Interviewer: The target is an Hpt domain-containing protein from Shewanella indica: MREQLLHELLNANEADLISLKSALKDGDEDKTKSIAHKIKGAAKIISATSIVKHCEQLEQAETLEEASVYLVTLSNSLEHLAGDIRSYLSSKKKEQMDFAI

The starting design is a 74-residue minibinder: SSEEELEERLLDFVLEVMYDLLRIYRANGGFVSEEEAERVREYAEGKIKELPPEIRDRAREELERILRSALESQ

Predicted structure:
Amino acid sequence: MREQLLHELLNANEADLISLKSALKDGDEDKTKSIAHKIKGAAKIISATSIVKHCEQLEQAETLEEASVYLVTLSNSLEHLAGDIRSYLSSKKKEQMDFAI
Amino acid sequence: SSEEELEERLLDFVLEVMYDLLRIYRANGGFVSEEEAERVREYAEGKIKELPPEIRDRAREELERILRSALESQ
């Protein structure tokens, strides 16, 4: 249960970040802000306050240059969260293996 | 400790509620309807009855906060 949620969160965040970087690289401002808006909603549900704030900054960016700066900040926050999730899952998987042996 | 066990139980409850709402949010393409939120509330209230009494008020507070966040995520 907890592991399933965390795996799904990892996969969704990676997919969203890839899509966000691609949209910005293409100069597609509307798509970039649409993706940031969806990430923000998911972040609100899990109380990821830093991610919400960075998504809001990206949504309010007036130029592609500003959006690029805020994308870096958002990417760092998502990667930090991913790191914490992977560390937890690695610890949990190790415990299951020890218990099974 | 007993306090660690209570915090783990509360965390598991909170994550389950978040998980349910995230799945709905993504399945709908970025929103949770009031009807869907009410169904999650009903299921979660049943789970609260299974929690140690010491954390039931905290669990209910978290439930309402998470539901509010999900409904405001449109």

Where do they meet?

Designer: Mostly along the binder's first helix, with help from its third. They cover a nonpolar target patch formed by Leu5, Ala42, Ile45 and Ile46, with the target's charged Arg2 and Glu8 alongside. All structures and outcomes here come from computed complexes and their interface scores, not from measurements.

Interviewer: The first candidate changes binder Leu21 to Asp, Leu22 to Ile and Ala70 to Ile. What happens?

Designer: In helix 1, Leu21 grazes target Ile45, while Leu22 rests against Ala42 and Ile45. Ala70, in helix 3, also meets Ile45. The candidate ranks far lower and cannot be placed reliably. Charge or altered shape may disturb this nonpolar patch, but no single edit can be blamed.

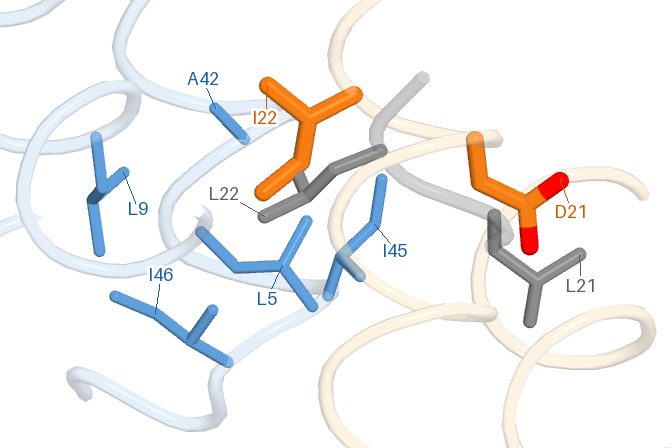
Binder Leu22 to Ile and Leu21 to Asp, old side chains gray and new ones orange, with target Ala42 and Ile45 in blue. Here and below, any dashes link polar atoms that lie close in one sampled model; the text follows the consensus of the predictions, so the two can differ.

Interviewer: What about binder Arg26 to Asn?

Designer: Arg26, in helix 1, only brushes target Glu8, Leu9, Ala12 and Ala42. The modelled interface improves greatly, making this the running best. Asn26 hydrogen-bonds to target Glu8 and Lys38, probably because its short amide can both donate and accept at a suitable distance.

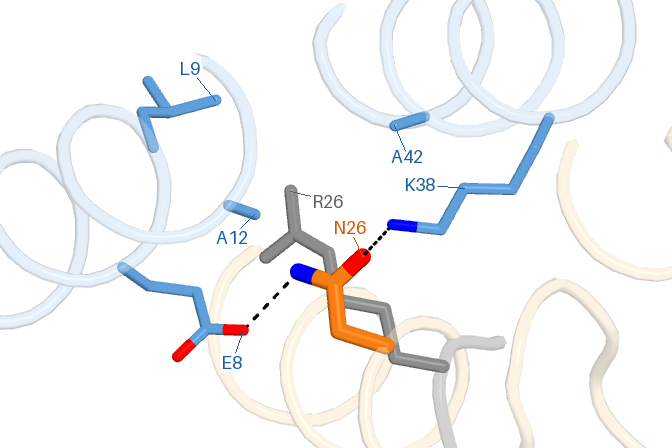
Binder Arg26 to Asn, with target Glu8 and Lys38.

Interviewer: And binder Arg65 to Glu?

Designer: Arg65, in helix 3, hydrogen-bonds to target Ser47. The ranking hardly moves, so Arg stays. Glu65 finds no lasting partner, which suggests that bond contributes little.

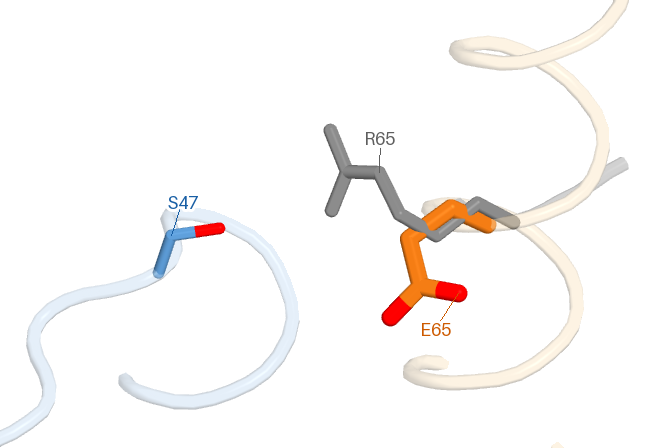
Binder Arg65 to Glu, with target Ser47.

Interviewer: How does binder Tyr19 to Glu fare?

Designer: Tyr19, in helix 1, lies against target Met1, Gln4, Leu5 and Glu8. This candidate ranks far worse and is dropped. Glu19 merely skims target Arg2 and Leu5, and the salt bridge from binder Glu8 to target Arg2 disappears. Losing the ring's broad surface probably hurts, as may placing an acid near target Glu8.

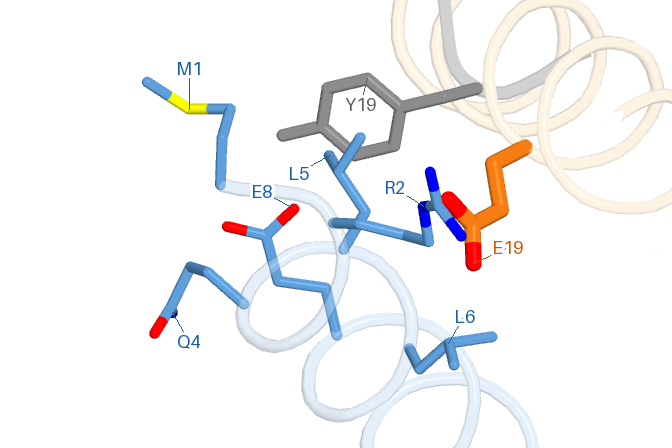
Binder Tyr19 to Glu, with target Met1, Gln4, Leu5 and Glu8.

Interviewer: And binder Tyr19 to Phe?

Designer: Starting from those same tyrosine contacts, it ranks lower, so Tyr remains. Phe19 meets target Leu5, Leu6 and Leu9, and binder Asn26 loses its bond to target Glu8. The hydroxyl may keep the ring at the patch's polar edge.

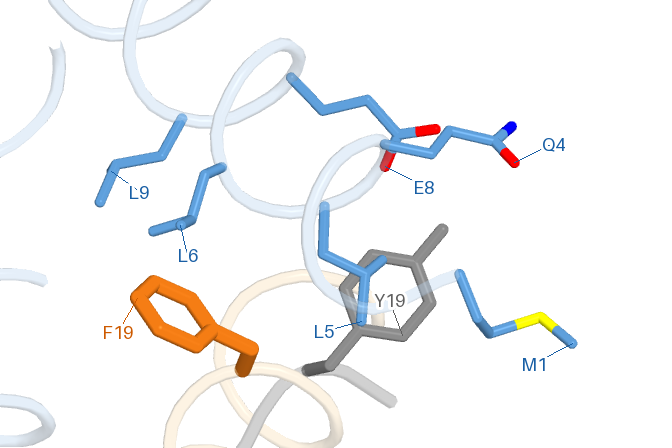
Binder Tyr19 to Phe, with target Leu5, Leu6 and Leu9.

Interviewer: What about binder Leu22 to Lys, Tyr25 to Trp and Asn26 to His together?

Designer: Leu22 contacts target Glu8, Leu9 and Ala42. Tyr25, also in helix 1, covers target Lys38, Gly41, Ala42 and Ile45 and hydrogen-bonds to the Lys38 backbone. Asn26 links target Glu8 and Lys38. The modelled interface deteriorates sharply, leaving no dependable arrangement, and the set is discarded. Buried charge or crowding could be responsible.

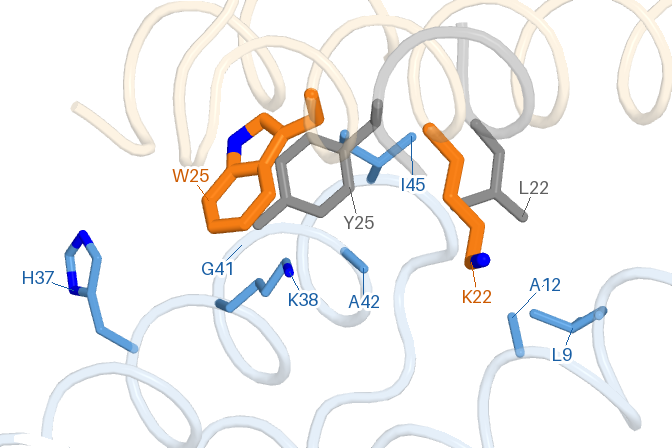
Binder Tyr25 to Trp and Leu22 to Lys, with target Leu9, Lys38 and Ala42.

Interviewer: What does binder Leu11 to Met do?

Designer: Leu11, in helix 1, leans on target Arg2. The candidate ranks about level, and Leu is retained. Met11 touches Arg2 only lightly, but another nonpolar side chain seems acceptable here.

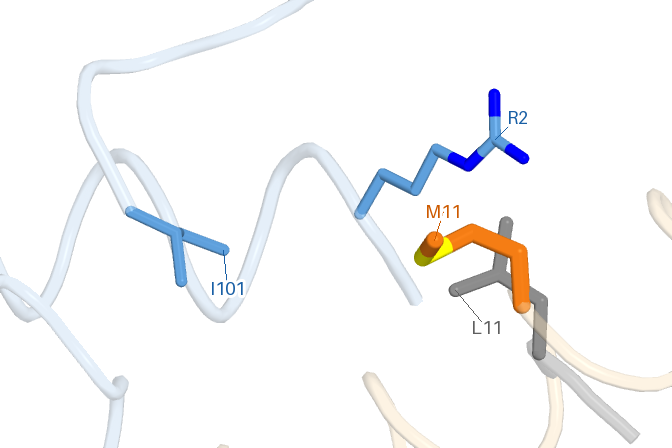
Binder Leu11 to Met, with target Arg2 and Ile101.

Interviewer: And binder Ser69 to Ala?

Designer: Ser69, in helix 3, sits against target Lys44. The candidate is superior by the score and becomes the running best. Ala69 keeps the same neighbour, so contacts don't explain the gain. Alanine's preference for helices might contribute.

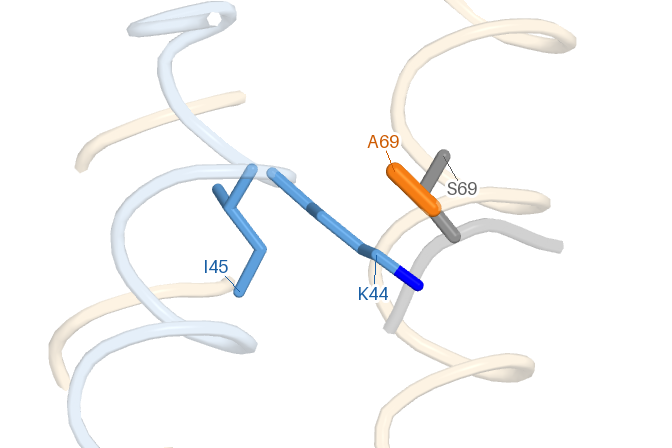
Binder Ser69 to Ala, with target Lys44 and Ile45.

Interviewer: What happens with binder Leu22 to Val?

Designer: Leu22 reaches target Glu8, Leu9 and Ala42. The edit ranks far lower and is set aside. Val22 meets target Ile45 instead, and binder Leu15 loses target Arg2 and Leu5. Valine, shorter and branched near the backbone, probably cannot fill leucine's space, so the helix settles differently.

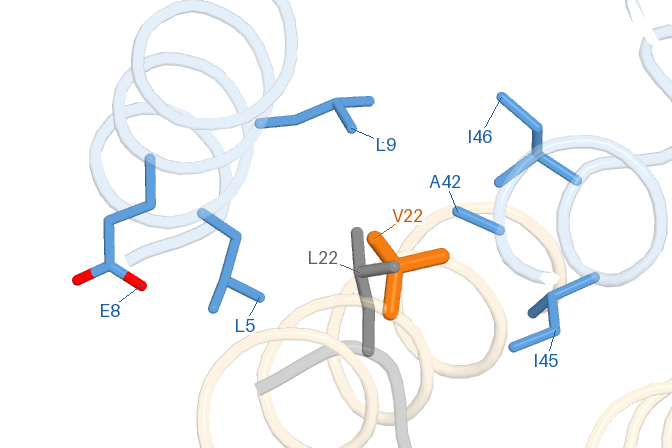
Binder Leu22 to Val, with target Leu9, Ala42 and Ile45.

Interviewer: Suppose the binder combines Leu11 to Gln, Leu22 to Val and Arg23 to Lys?

Designer: Leu11 now grazes target Arg2, Leu22 sits as before, and its neighbour Arg23 brushes target Glu8. The combination ranks far worse and is not kept. Lys23 gains a salt bridge to target Glu8, but Gln11 has no stable contact and Val22 again shifts to target Ile45. Valine's large penalty on its own could account for this.

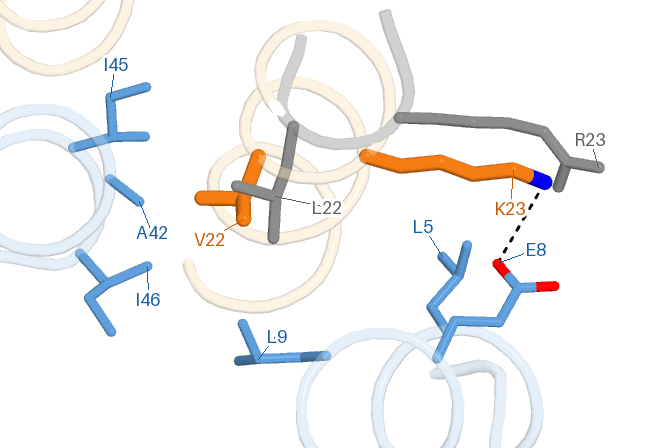
Binder Leu22 to Val and Arg23 to Lys, with target Glu8 and Ile45.

Interviewer: How about binder Asp12 to Glu?

Designer: Asp12, in helix 1, forms a salt bridge with target Arg2. The ranking is essentially unchanged, so Asp stays. Glu12 only skims target Met1, and binder Glu8 also loses its bridge to Arg2. These charge pairs may therefore be dispensable.

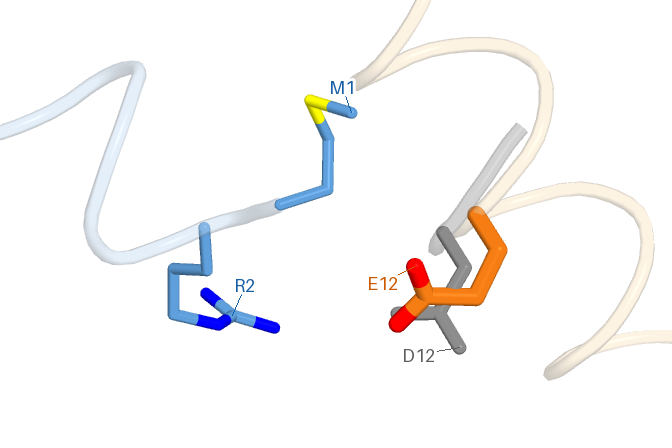
Binder Asp12 to Glu, with target Met1 and Arg2.

Interviewer: And binder Leu11 to Gln, Met18 to Gln and Ser73 to Ala?

Designer: Leu11 lightly touches target Arg2, and Met18, in helix 1, lies against target Leu5 and Ile46. Ser73, in the tail, hydrogen-bonds to the backbone of target Gly41. The candidate is inferior by the score and is dropped. Gln11 lacks a steady partner, Gln18 keeps only Ile46, and Ala73 touches Gly41 without the bond. Reduced nonpolar packing may matter, though the effects are entangled.

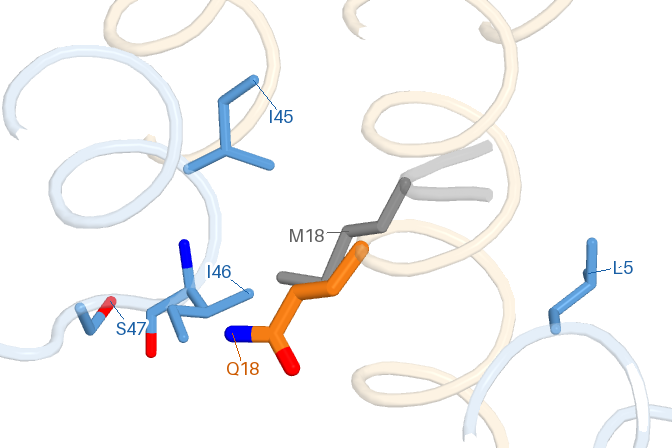
Binder Met18 to Gln, with target Leu5 and Ile46.

Interviewer: What does binder Arg23 to Lys do alone?

Designer: Arg23 has only a glancing contact with target Glu8. The candidate roughly ties, leaving the running best unchanged. Lys23 is just as peripheral, so its earlier salt bridge apparently depends on the accompanying edits.

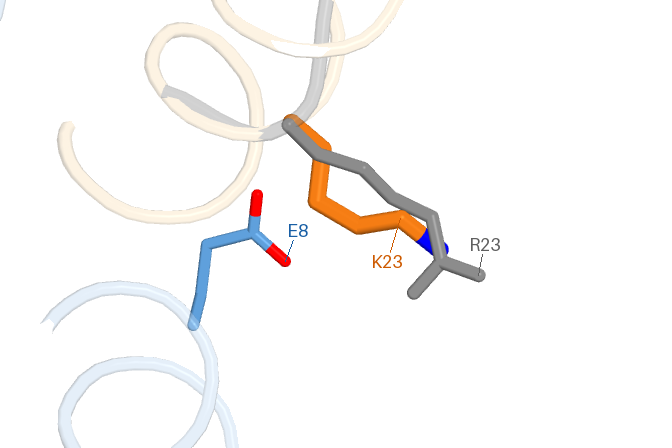
Binder Arg23 to Lys, with target Glu8.

Interviewer: And binder Leu11 to Gln alone?

Designer: Leu11 just reaches target Arg2. The modelled interface deteriorates, so Leu remains. Gln11 brushes target Arg2 and Gln96, while binder Glu8, Met18 and Tyr19 lose target Arg2, Leu5 and Glu8, respectively. Since Met is tolerated, nonpolar character here may help seat the helix.

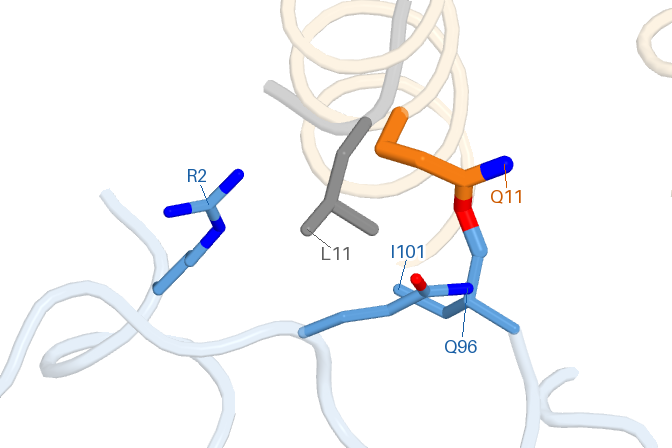
Binder Leu11 to Gln, with target Arg2 and Gln96.

Interviewer: How does binder Asn26 to Gln fare?

Designer: Asn26 hydrogen-bonds to target Glu8 and Lys38. The candidate ranks much lower, and Asn stays. Gln26 bonds to Lys38 but not Glu8, and packing is lost further along helix 1. Length seems critical: Gln, like the original Arg, may be too long to sit between these partners.

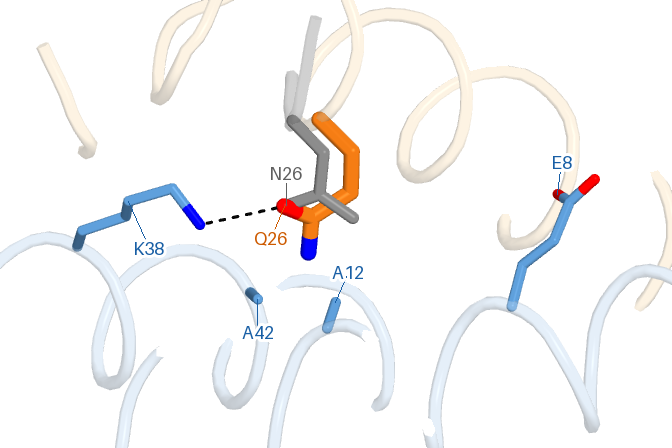
Binder Asn26 to Gln, with target Glu8 and Lys38.

Interviewer: What about binder Glu16 to Leu, Tyr25 to Ser and Phe31 to Tyr?

Designer: Glu16, in helix 1, touches target Met1. Tyr25 covers target Lys38, Gly41, Ala42 and Ile45, and Phe31, in a loop, has no regular partner. The candidate ranks higher and becomes the running best. Leu16 keeps Met1, Ser25 makes only faint contact, and Tyr31 reaches target His37. Binder Leu21 and Leu22 gain packing against target Ile45 and Leu5, respectively, although some contacts go, including Asn26's bond to target Lys38. A smaller residue 25 may let the leucines settle closer, but the credit belongs to the set.

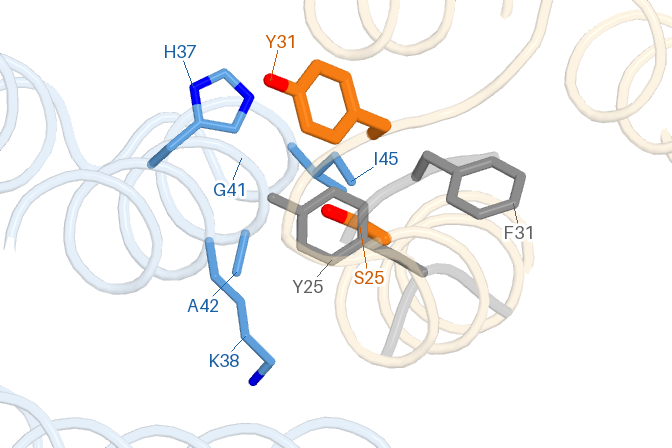
Binder Tyr25 to Ser and Phe31 to Tyr, with target His37, Gly41 and Ile45.

Interviewer: Which design is best overall?

Designer: The one carrying Glu16 to Leu, Tyr25 to Ser, Arg26 to Asn, Phe31 to Tyr and Ser69 to Ala. It ranks far higher than the start, with a confidently predicted interface: SSEEELEERLLDFVLLVMYDLLRISNANGGYVSEEEAERVREYAEGKIKELPPEIRDRAREELERILRAALESQ

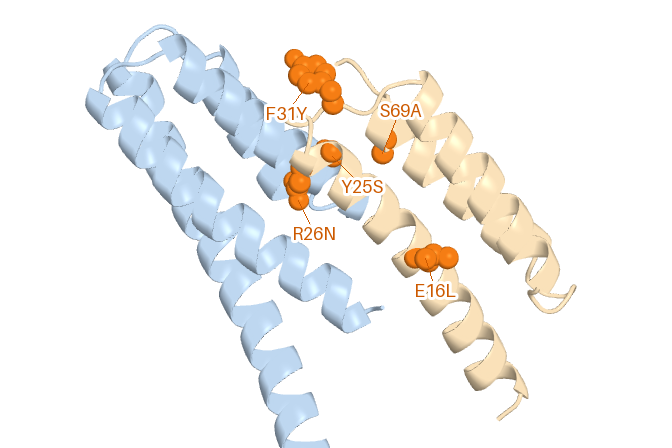
The final complex, target pale blue and binder pale orange, with side chains that differ from the start as orange spheres.

Interviewer: So what does this target want from a binder?

Designer: The predictions favor a nonpolar helix face with a closely fitted polar contact beside it. Binder position 22 suits leucine, which reaches target Leu5, Leu9 and Ala42. Position 19 prefers tyrosine, lying across target Met1, Gln4 and Leu5. Position 26 favors asparagine's short amide, bonded to target Glu8. Binder Leu15, Met18, Leu21 and Ala70 complete the nonpolar cover, and the rankings also support a nonpolar residue 11 and alanine at 69. Leu16, Ser25 and Tyr31 are supported only as a group.

The binder edits to avoid are Val at 22, Glu or Phe at 19, a longer side chain at 26 and Gln at 11. Outlying polar contacts from binder positions 12, 23 and 65 appear to matter less to predicted binding than the fit at the centre.